The target was a DUF1844 domain-containing protein from Nitrospirota.

Target sequence: MAESDAAHQAPAFPVTFSSFVISLGSSSLMLMGEKLDPQQQAVPVNLPQAKEIIDLLSVLEEKTKGNLTSEEQTVLRDMLYALRMKYVSLSSGK

Starting nanobody binder, numbered sequentially along the chain: QVQLVESGGGVVQAGGSLRLSCAASGSGFIIPRMAWYRQAPGNVRRLVAAISQSGGSTNYEDSVRGRFTISRDNAENTVSLQMNSLKPEDTAIYYCNVKVIDFAEGKRGDSWGQGTQVTVSS

Co-folded model of the target and the binder:
Amino acid sequence: MAESDAAHQAPAFPVTFSSFVISLGSSSLMLMGEKLDPQQQAVPVNLPQAKEIIDLLSVLEEKTKGNLTSEEQTVLRDMLYALRMKYVSLSSGK
Amino acid sequence: QVQLVESGGGVVQAGGSLRLSCAASGSGFIIPRMAWYRQAPGNVRRLVAAISQSGGSTNYEDSVRGRFTISRDNAENTVSLQMNSLKPEDTAIYYCNVKVIDFAEGKRGDSWGQGTQVTVSS
Repeated sequence: MAESDAAHQAPAFPVTFSSFVISLGSSSLMLMGEKLDPQQQAVPVNLPQAKEIIDLLSVLEEKTKGNLTSEEQTVLRDMLYALRMKYVSLSSGK
Repeated sequence: QVQLVESGGGVVQAGGSLRLSCAASGSGFIIPRMAWYRQAPGNVRRLVAAISQSGGSTNYEDSVRGRFTISRDNAENTVSLQMNSLKPEDTAIYYCNVKVIDFAEGKRGDSWGQGTQVTVSS
């Protein structure tokens, strides 16, 4: 029942830069058709919205330049690469 | 959670070649880095070769540079190590390693294969 599902909403994770980037990245991947949890209901593909998240992360990369730990920089760079490659694949390989 | 399956090890004469393969399967992650490590008897596990997601950033241990080639197939999530001109000192257990970004845990993670024996006889 819907009340039971709402009661199972997990509390927000502690916010770190890396977990924030990973959260945004997972949202973009789901909008590009990735099924990140096998039990999760599929969301409709929405390439324009997925690209908006990629653009947001790109703005964050520029605005945080010189201000990230090595770990944070690696997570952001790796995530952006994965998202951009998925996006290009879907937008050109159709 | 990523699952790794290694193959391609075995016994070969010095000067010969082997190709190691490791396929990563599962869901809920991306794999920014794949690598091969090796461990000879009585020694620590050491990096042999690593490759980035783009394939344009590779790193090799000095002793294998020019003889080993690492490659990856992102569509199959497979990393391979072509080992040419093998020497007895290349004898070791070779381990597949992947660095992941795990969406369920919201952080980076690390995963290892069970290892495959490579033996180079003189």

All structures and changes in binding were predicted by computation, not measured in the lab.

The first mutant, with methionine in place of the binder's Ser54 in CDR2 and leucine in place of Phe103 in CDR3, was predicted to bind worse than the start. Neither design could be placed reliably on the target, so no contacts explained the difference.

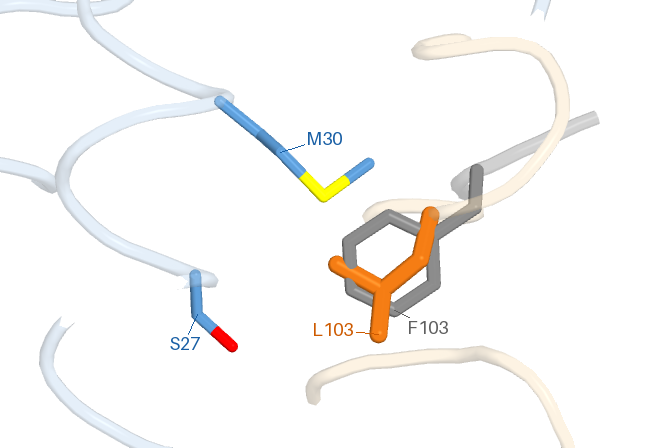
Leucine (orange) in place of Phe103 (gray), with target Ser27 and Met30 (blue) and the old binder laid onto the new pose. These views use one predicted model apiece and draw its polar contacts as dashes; the text counts only contacts that most of the models share.

The expected effect on affinity of isoleucine in place of Phe103 was detrimental. Trading the aromatic ring for a branched chain left the binding geometry unresolved, and the starting nanobody remained the working design.

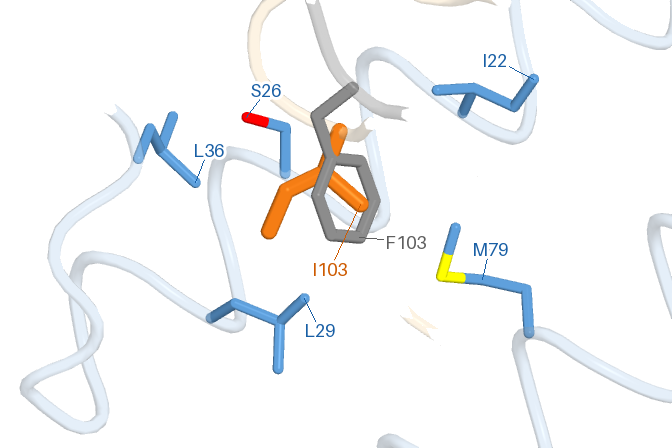
Isoleucine in place of Phe103, with target Ile22, Ser26, Leu29, Leu36 and Met79.

Relative to the working design, leucines in place of Ile101 and Phe103 in CDR3 made the modelled interaction stronger. A defined pose emerged, in which Leu103 lay against target Leu29 and Leu36 and made a backbone hydrogen bond to target Ser26. Leu101 grazed target Ile22, Val75, Asp78 and Met79. Leucine plausibly suited this largely nonpolar surface, though neither mutation was tested alone. Both were carried forward.

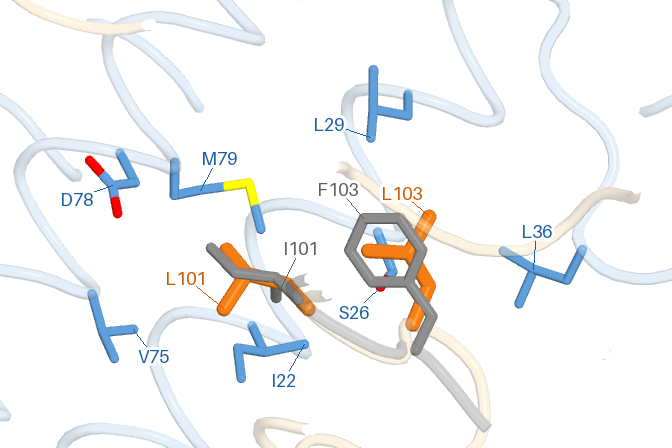
Leucines in place of Ile101 and Phe103, with target Ile22, Ser26, Leu29, Leu36, Val75, Asp78 and Met79.

Glutamate in place of Ile30 in CDR1 and aspartate in place of Leu103, when put into the working design, shifted predicted binding very unfavorably. Ile30 had rested on target Leu29, Met79 and Ala82, and Leu103 on target Leu29 and Leu36. The mutant had no reliable pose, probably because burying charges among nonpolar residues is costly.

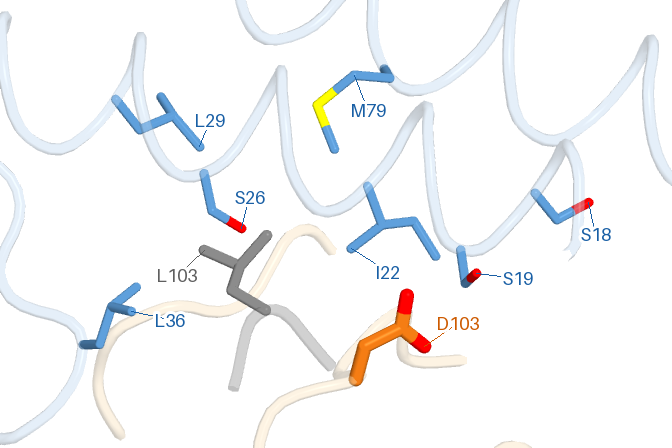
Aspartate in place of Leu103, laid onto the earlier pose, with target residues including Ser26, Leu29 and Leu36.

The mutant with proline in place of Gly55 in CDR2 and valine in place of Ala104 in CDR3 was predicted to bind better. Neither old residue had touched the target consistently. Now Pro55 brushed target Tyr81, Val104 brushed target Leu36, and Leu101 settled against target Met79. Proline may have stiffened its loop and valine added nonpolar surface, but their shares could not be separated. Both were kept.

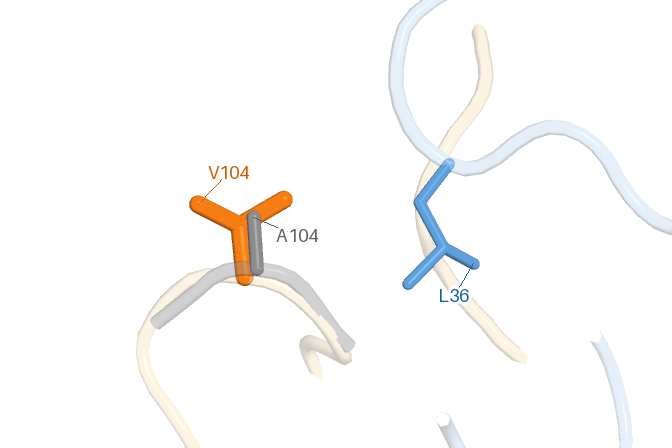
Valine in place of Ala104, with target Leu36.

The computed effect on affinity of tyrosine in place of Arg108 in CDR3 was beneficial. Arginine had lain against target Glu71 and Val75, forming a salt bridge with the former. Tyrosine instead covered target Thr74, Val75 and Asp78 and hydrogen-bonded to Asp78. Elsewhere, binder Ile30, Gln53 and Leu101 gained packing with target Asp78, Ala82 and Ile22 respectively, while some packing with target Leu29 and Met79 disappeared. A ring with a polar tip apparently suited this helix better than a flexible charge, and Tyr108 joined the working design.

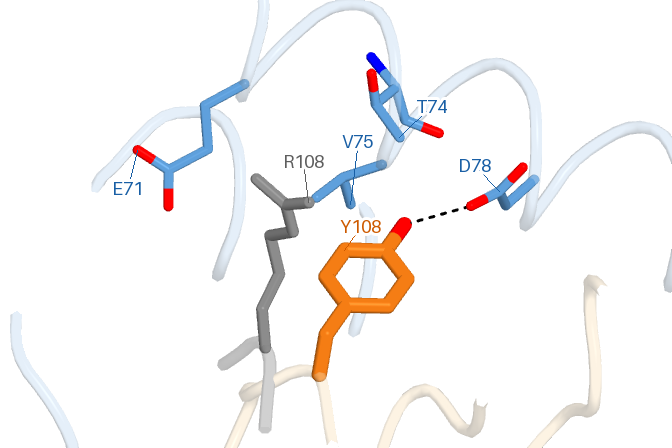
Tyrosine in place of Arg108, with target Glu71, Thr74, Val75 and Asp78.

Compared with the working design, alanine in place of Gly28 in CDR1 and asparagine in place of Leu103 made the predicted interaction far weaker. Gly28 had skimmed target Lys35 and Leu36, Leu103 had sat against target Ile22 and Leu36, and no dependable pose remained. Either a polar amide on that patch or the loss of glycine's flexibility could have been responsible.

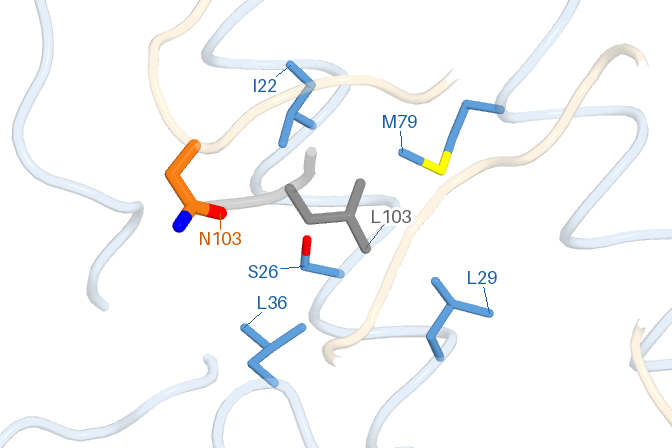
Asparagine in place of Leu103, laid onto the earlier pose, with target residues including Ile22, Leu29 and Leu36.

Introducing aspartate in place of Ser54 and glutamine in place of Leu101 shifted computed binding sharply for the worse. The two positions kept their respective contacts with target Tyr81 and Ile22, and Gln101 added a hydrogen bond to the backbone of target Val75. Leu103 also gained contacts, but Ile30 and Gln53 lost their packing against target Ala82. The new interactions perhaps failed to repay the cost of stripping water from more polar side chains.

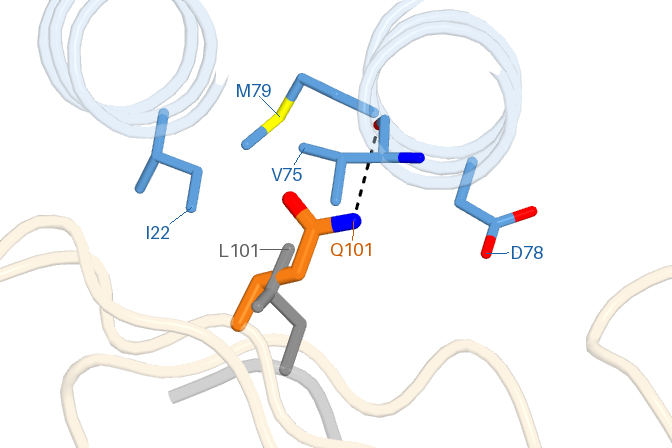
Glutamine in place of Leu101, with target Ile22, Val75, Asp78 and Met79.

The CDR1 mutant with threonine in place of Gly28 and leucine in place of Pro32 was expected to bind far worse. Gly28 had lightly touched the target's loop and Pro32 had leaned on target Asp78, whereas the mutant could not be positioned with confidence. Glycine and proline have unusual backbone preferences, so either mutation might have reshaped CDR1.

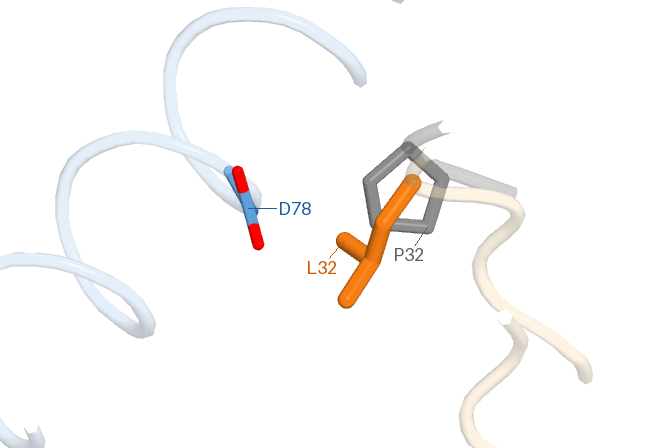
Leucine in place of Pro32, laid onto the earlier pose, with target Asp78.

The predicted effect on affinity of isoleucine in place of Ser54 was strongly detrimental. Both side chains lay against target Tyr81, so the extra bulk found no new partner, while neighboring Gln53 lost its packing with target Ala82 and contacts shifted in CDR1 and CDR3. With the methionine and aspartate mutants, this suggested a preference for a small residue here, although only isoleucine was tested alone.

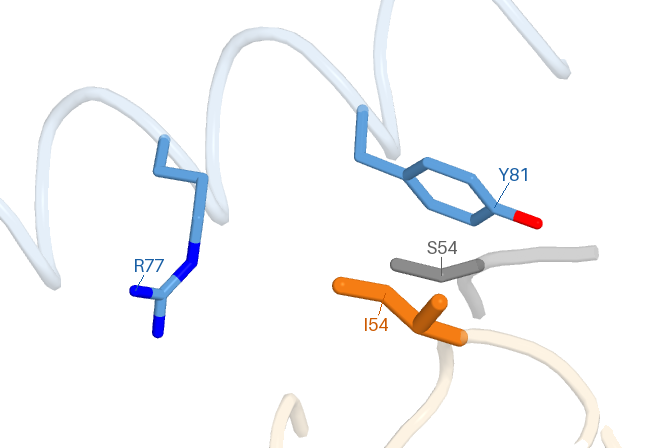
Isoleucine in place of Ser54, with target Arg77 and Tyr81.

Relative to the working design, leucine in place of Gly106 in CDR3 made the modelled interaction neither clearly stronger nor weaker. Glycine had only grazed target Phe13 and Ile22, while leucine pressed against both and against target Ser19 and Ser23. Leu101 gained packing too, but binder Ile30, Gln53 and Leu103 lost theirs with target Asp78, Ala82 and Ile22 respectively. Gains and losses may have cancelled, and the mutation was not kept.

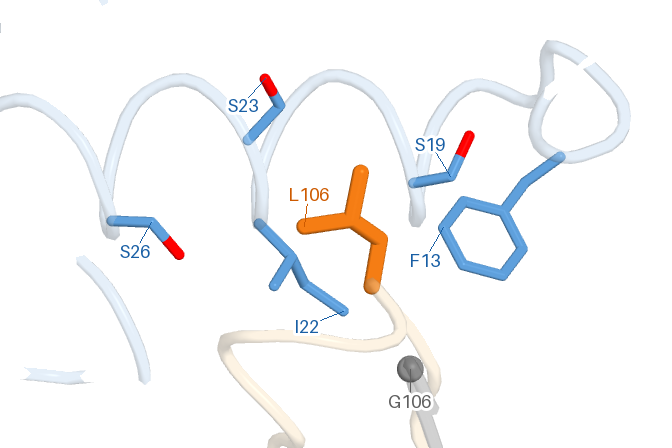
Leucine in place of Gly106, with target Phe13, Ser19, Ile22, Ser23 and Ser26.

Arginine in place of Gly28 and aspartate in place of Glu105 in CDR3, when added to the working design, moved predicted binding very unfavorably. The old contacts had been slight, Gly28 with target Lys35 and Leu36 and Glu105 with target Phe13, yet the pose became uncertain. A large positive side chain beside that lysine was a plausible cause, but was not isolated.

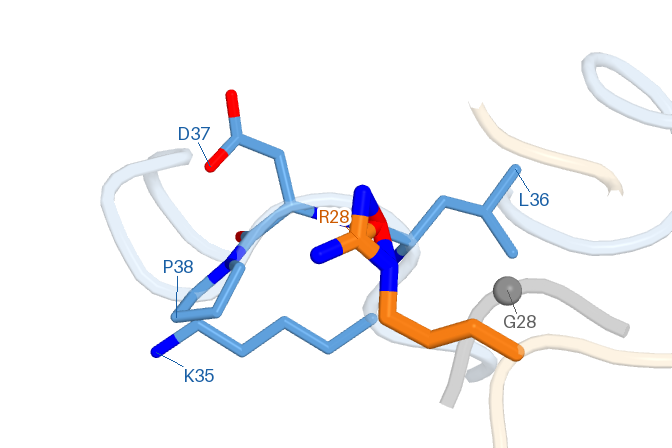
Arginine in place of Gly28, with target Lys35, Leu36, Asp37 and Pro38.

The mutant with asparagine in place of Tyr108 was predicted to bind far worse. Asparagine still touched target Val75 and hydrogen-bonded to target Glu71, but gave up the contacts with target Thr74 and Asp78. Like arginine before it, asparagine suggested that a polar link to Glu71 was worth less than tyrosine's fit along the helix.

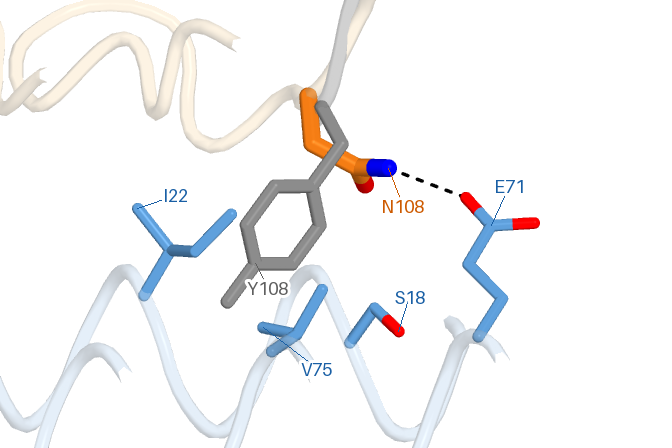
Asparagine in place of Tyr108, with target Ser18, Ile22, Glu71 and Val75 and the old binder laid onto the new pose.

The expected effect on affinity of isoleucine in place of Val104 with alanine in place of Glu105 was strongly detrimental. Ile104 met target Leu36 more fully than valine had, but both positions lost their light touch on target Phe13. These modest changes, and the mixed gains and losses elsewhere, did not explain so large a drop.

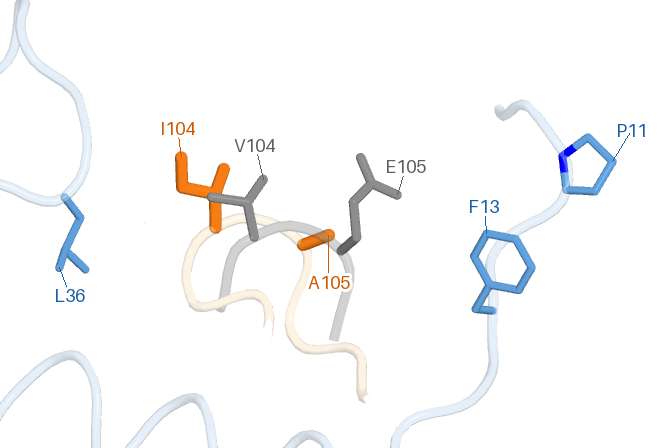
Isoleucine in place of Val104 and alanine in place of Glu105, with target Pro11, Phe13 and Leu36.

Against the working design, lysine in place of Ser27 in CDR1 made the computed interaction much weaker. Serine had skimmed the target loop from Lys35 to Pro38, whereas lysine brushed only Lys35 and Leu36 and formed no salt bridge with target Asp37. Its length or charge may have fitted poorly, though such light contacts offered little evidence.

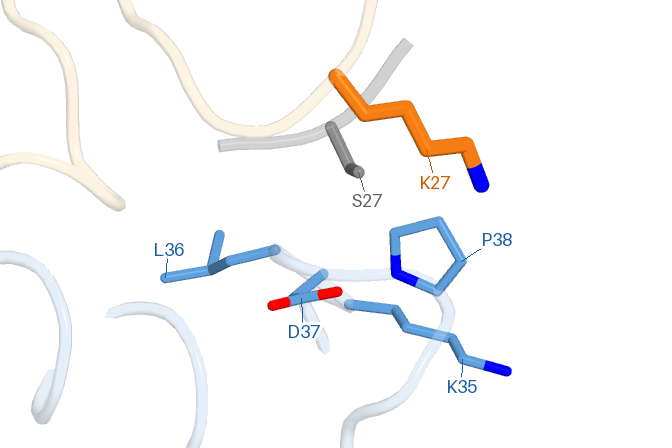
Lysine in place of Ser27, with target Lys35, Leu36, Asp37 and Pro38.

Aspartate in place of Ile30, when put into the working design, shifted predicted binding far in the unfavorable direction. Isoleucine had nestled against target Asp78, Met79 and Ala82, and the mutant had no trustworthy pose. Aspartate removed nonpolar surface and was probably repelled by target Asp78, in keeping with the earlier mutant that carried glutamate here.

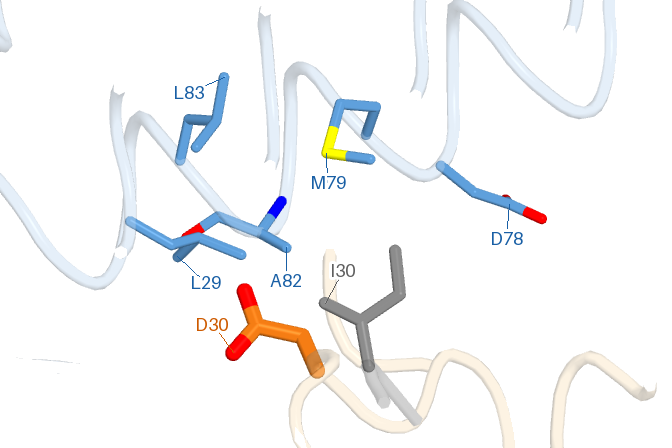
Aspartate in place of Ile30, laid onto the earlier pose, with target Leu29, Asp78, Met79, Ala82 and Leu83.

The mutant with alanine in place of Gly28 and phenylalanine in place of Leu103 was predicted to bind far worse. The ring kept leucine's contacts with target Ile22 and Leu36 and added target Ser26, Leu29 and Met79. However, Ala28 made no lasting contact, and Ile30 lost its packing with target Asp78 and Met79. Either mutation might have displaced CDR1.

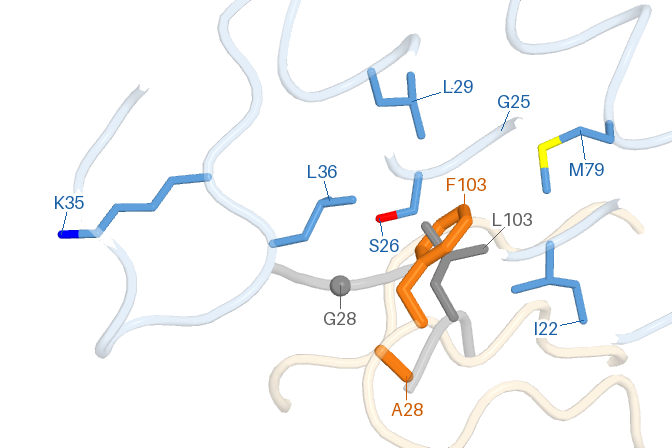
Phenylalanine in place of Leu103 and alanine in place of Gly28, with target residues including Ile22, Leu29, Lys35, Leu36 and Met79.

The best design overall carried the mutations to Pro55, Leu101, Leu103, Val104 and Tyr108. It was predicted to bind far better than the start, with moderate confidence in its modelled interface.

Final sequence: QVQLVESGGGVVQAGGSLRLSCAASGSGFIIPRMAWYRQAPGNVRRLVAAISQSPGSTNYEDSVRGRFTISRDNAENTVSLQMNSLKPEDTAIYYCNVKVLDLVEGKYGDSWGQGTQVTVSS

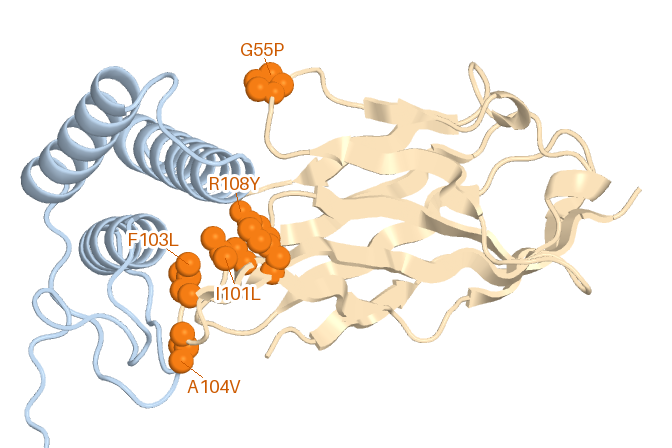
The final complex, with the target pale blue, the binder pale orange and side chains that differ from the start as orange spheres.

The predictions favored a binder that covered the target's helices with nonpolar side chains, supported by hydrogen bonds. In CDR3 this meant leucines at 101 and 103 against target Ile22, with Leu103 also reaching target Leu36. Tyrosine at 108, the only improvement traced to a single mutation, lay along target Thr74, Val75 and Asp78. In CDR1, hydrophobic Ile30 met target Asp78, Met79 and Ala82, with Pro32 alongside. In CDR2, Gln53 hydrogen-bonded to the backbone of target Asp78 and Ala82 and a small Ser54 lay on target Tyr81, while framework Asn74 touched target Met85. Gln53 and Asn74 were never varied, and Pro55 and Val104 were favored as a pair.

The predictions argued against an acidic residue at binder position 30, lysine at 27, a larger residue at 54, and arginine or asparagine at 108. Less certainly, because the mutations came in pairs, they disfavored polar residues at 101 and 103 and replacement of Gly28, Pro32 or Glu105. Extra contacts alone did not ensure better predicted binding.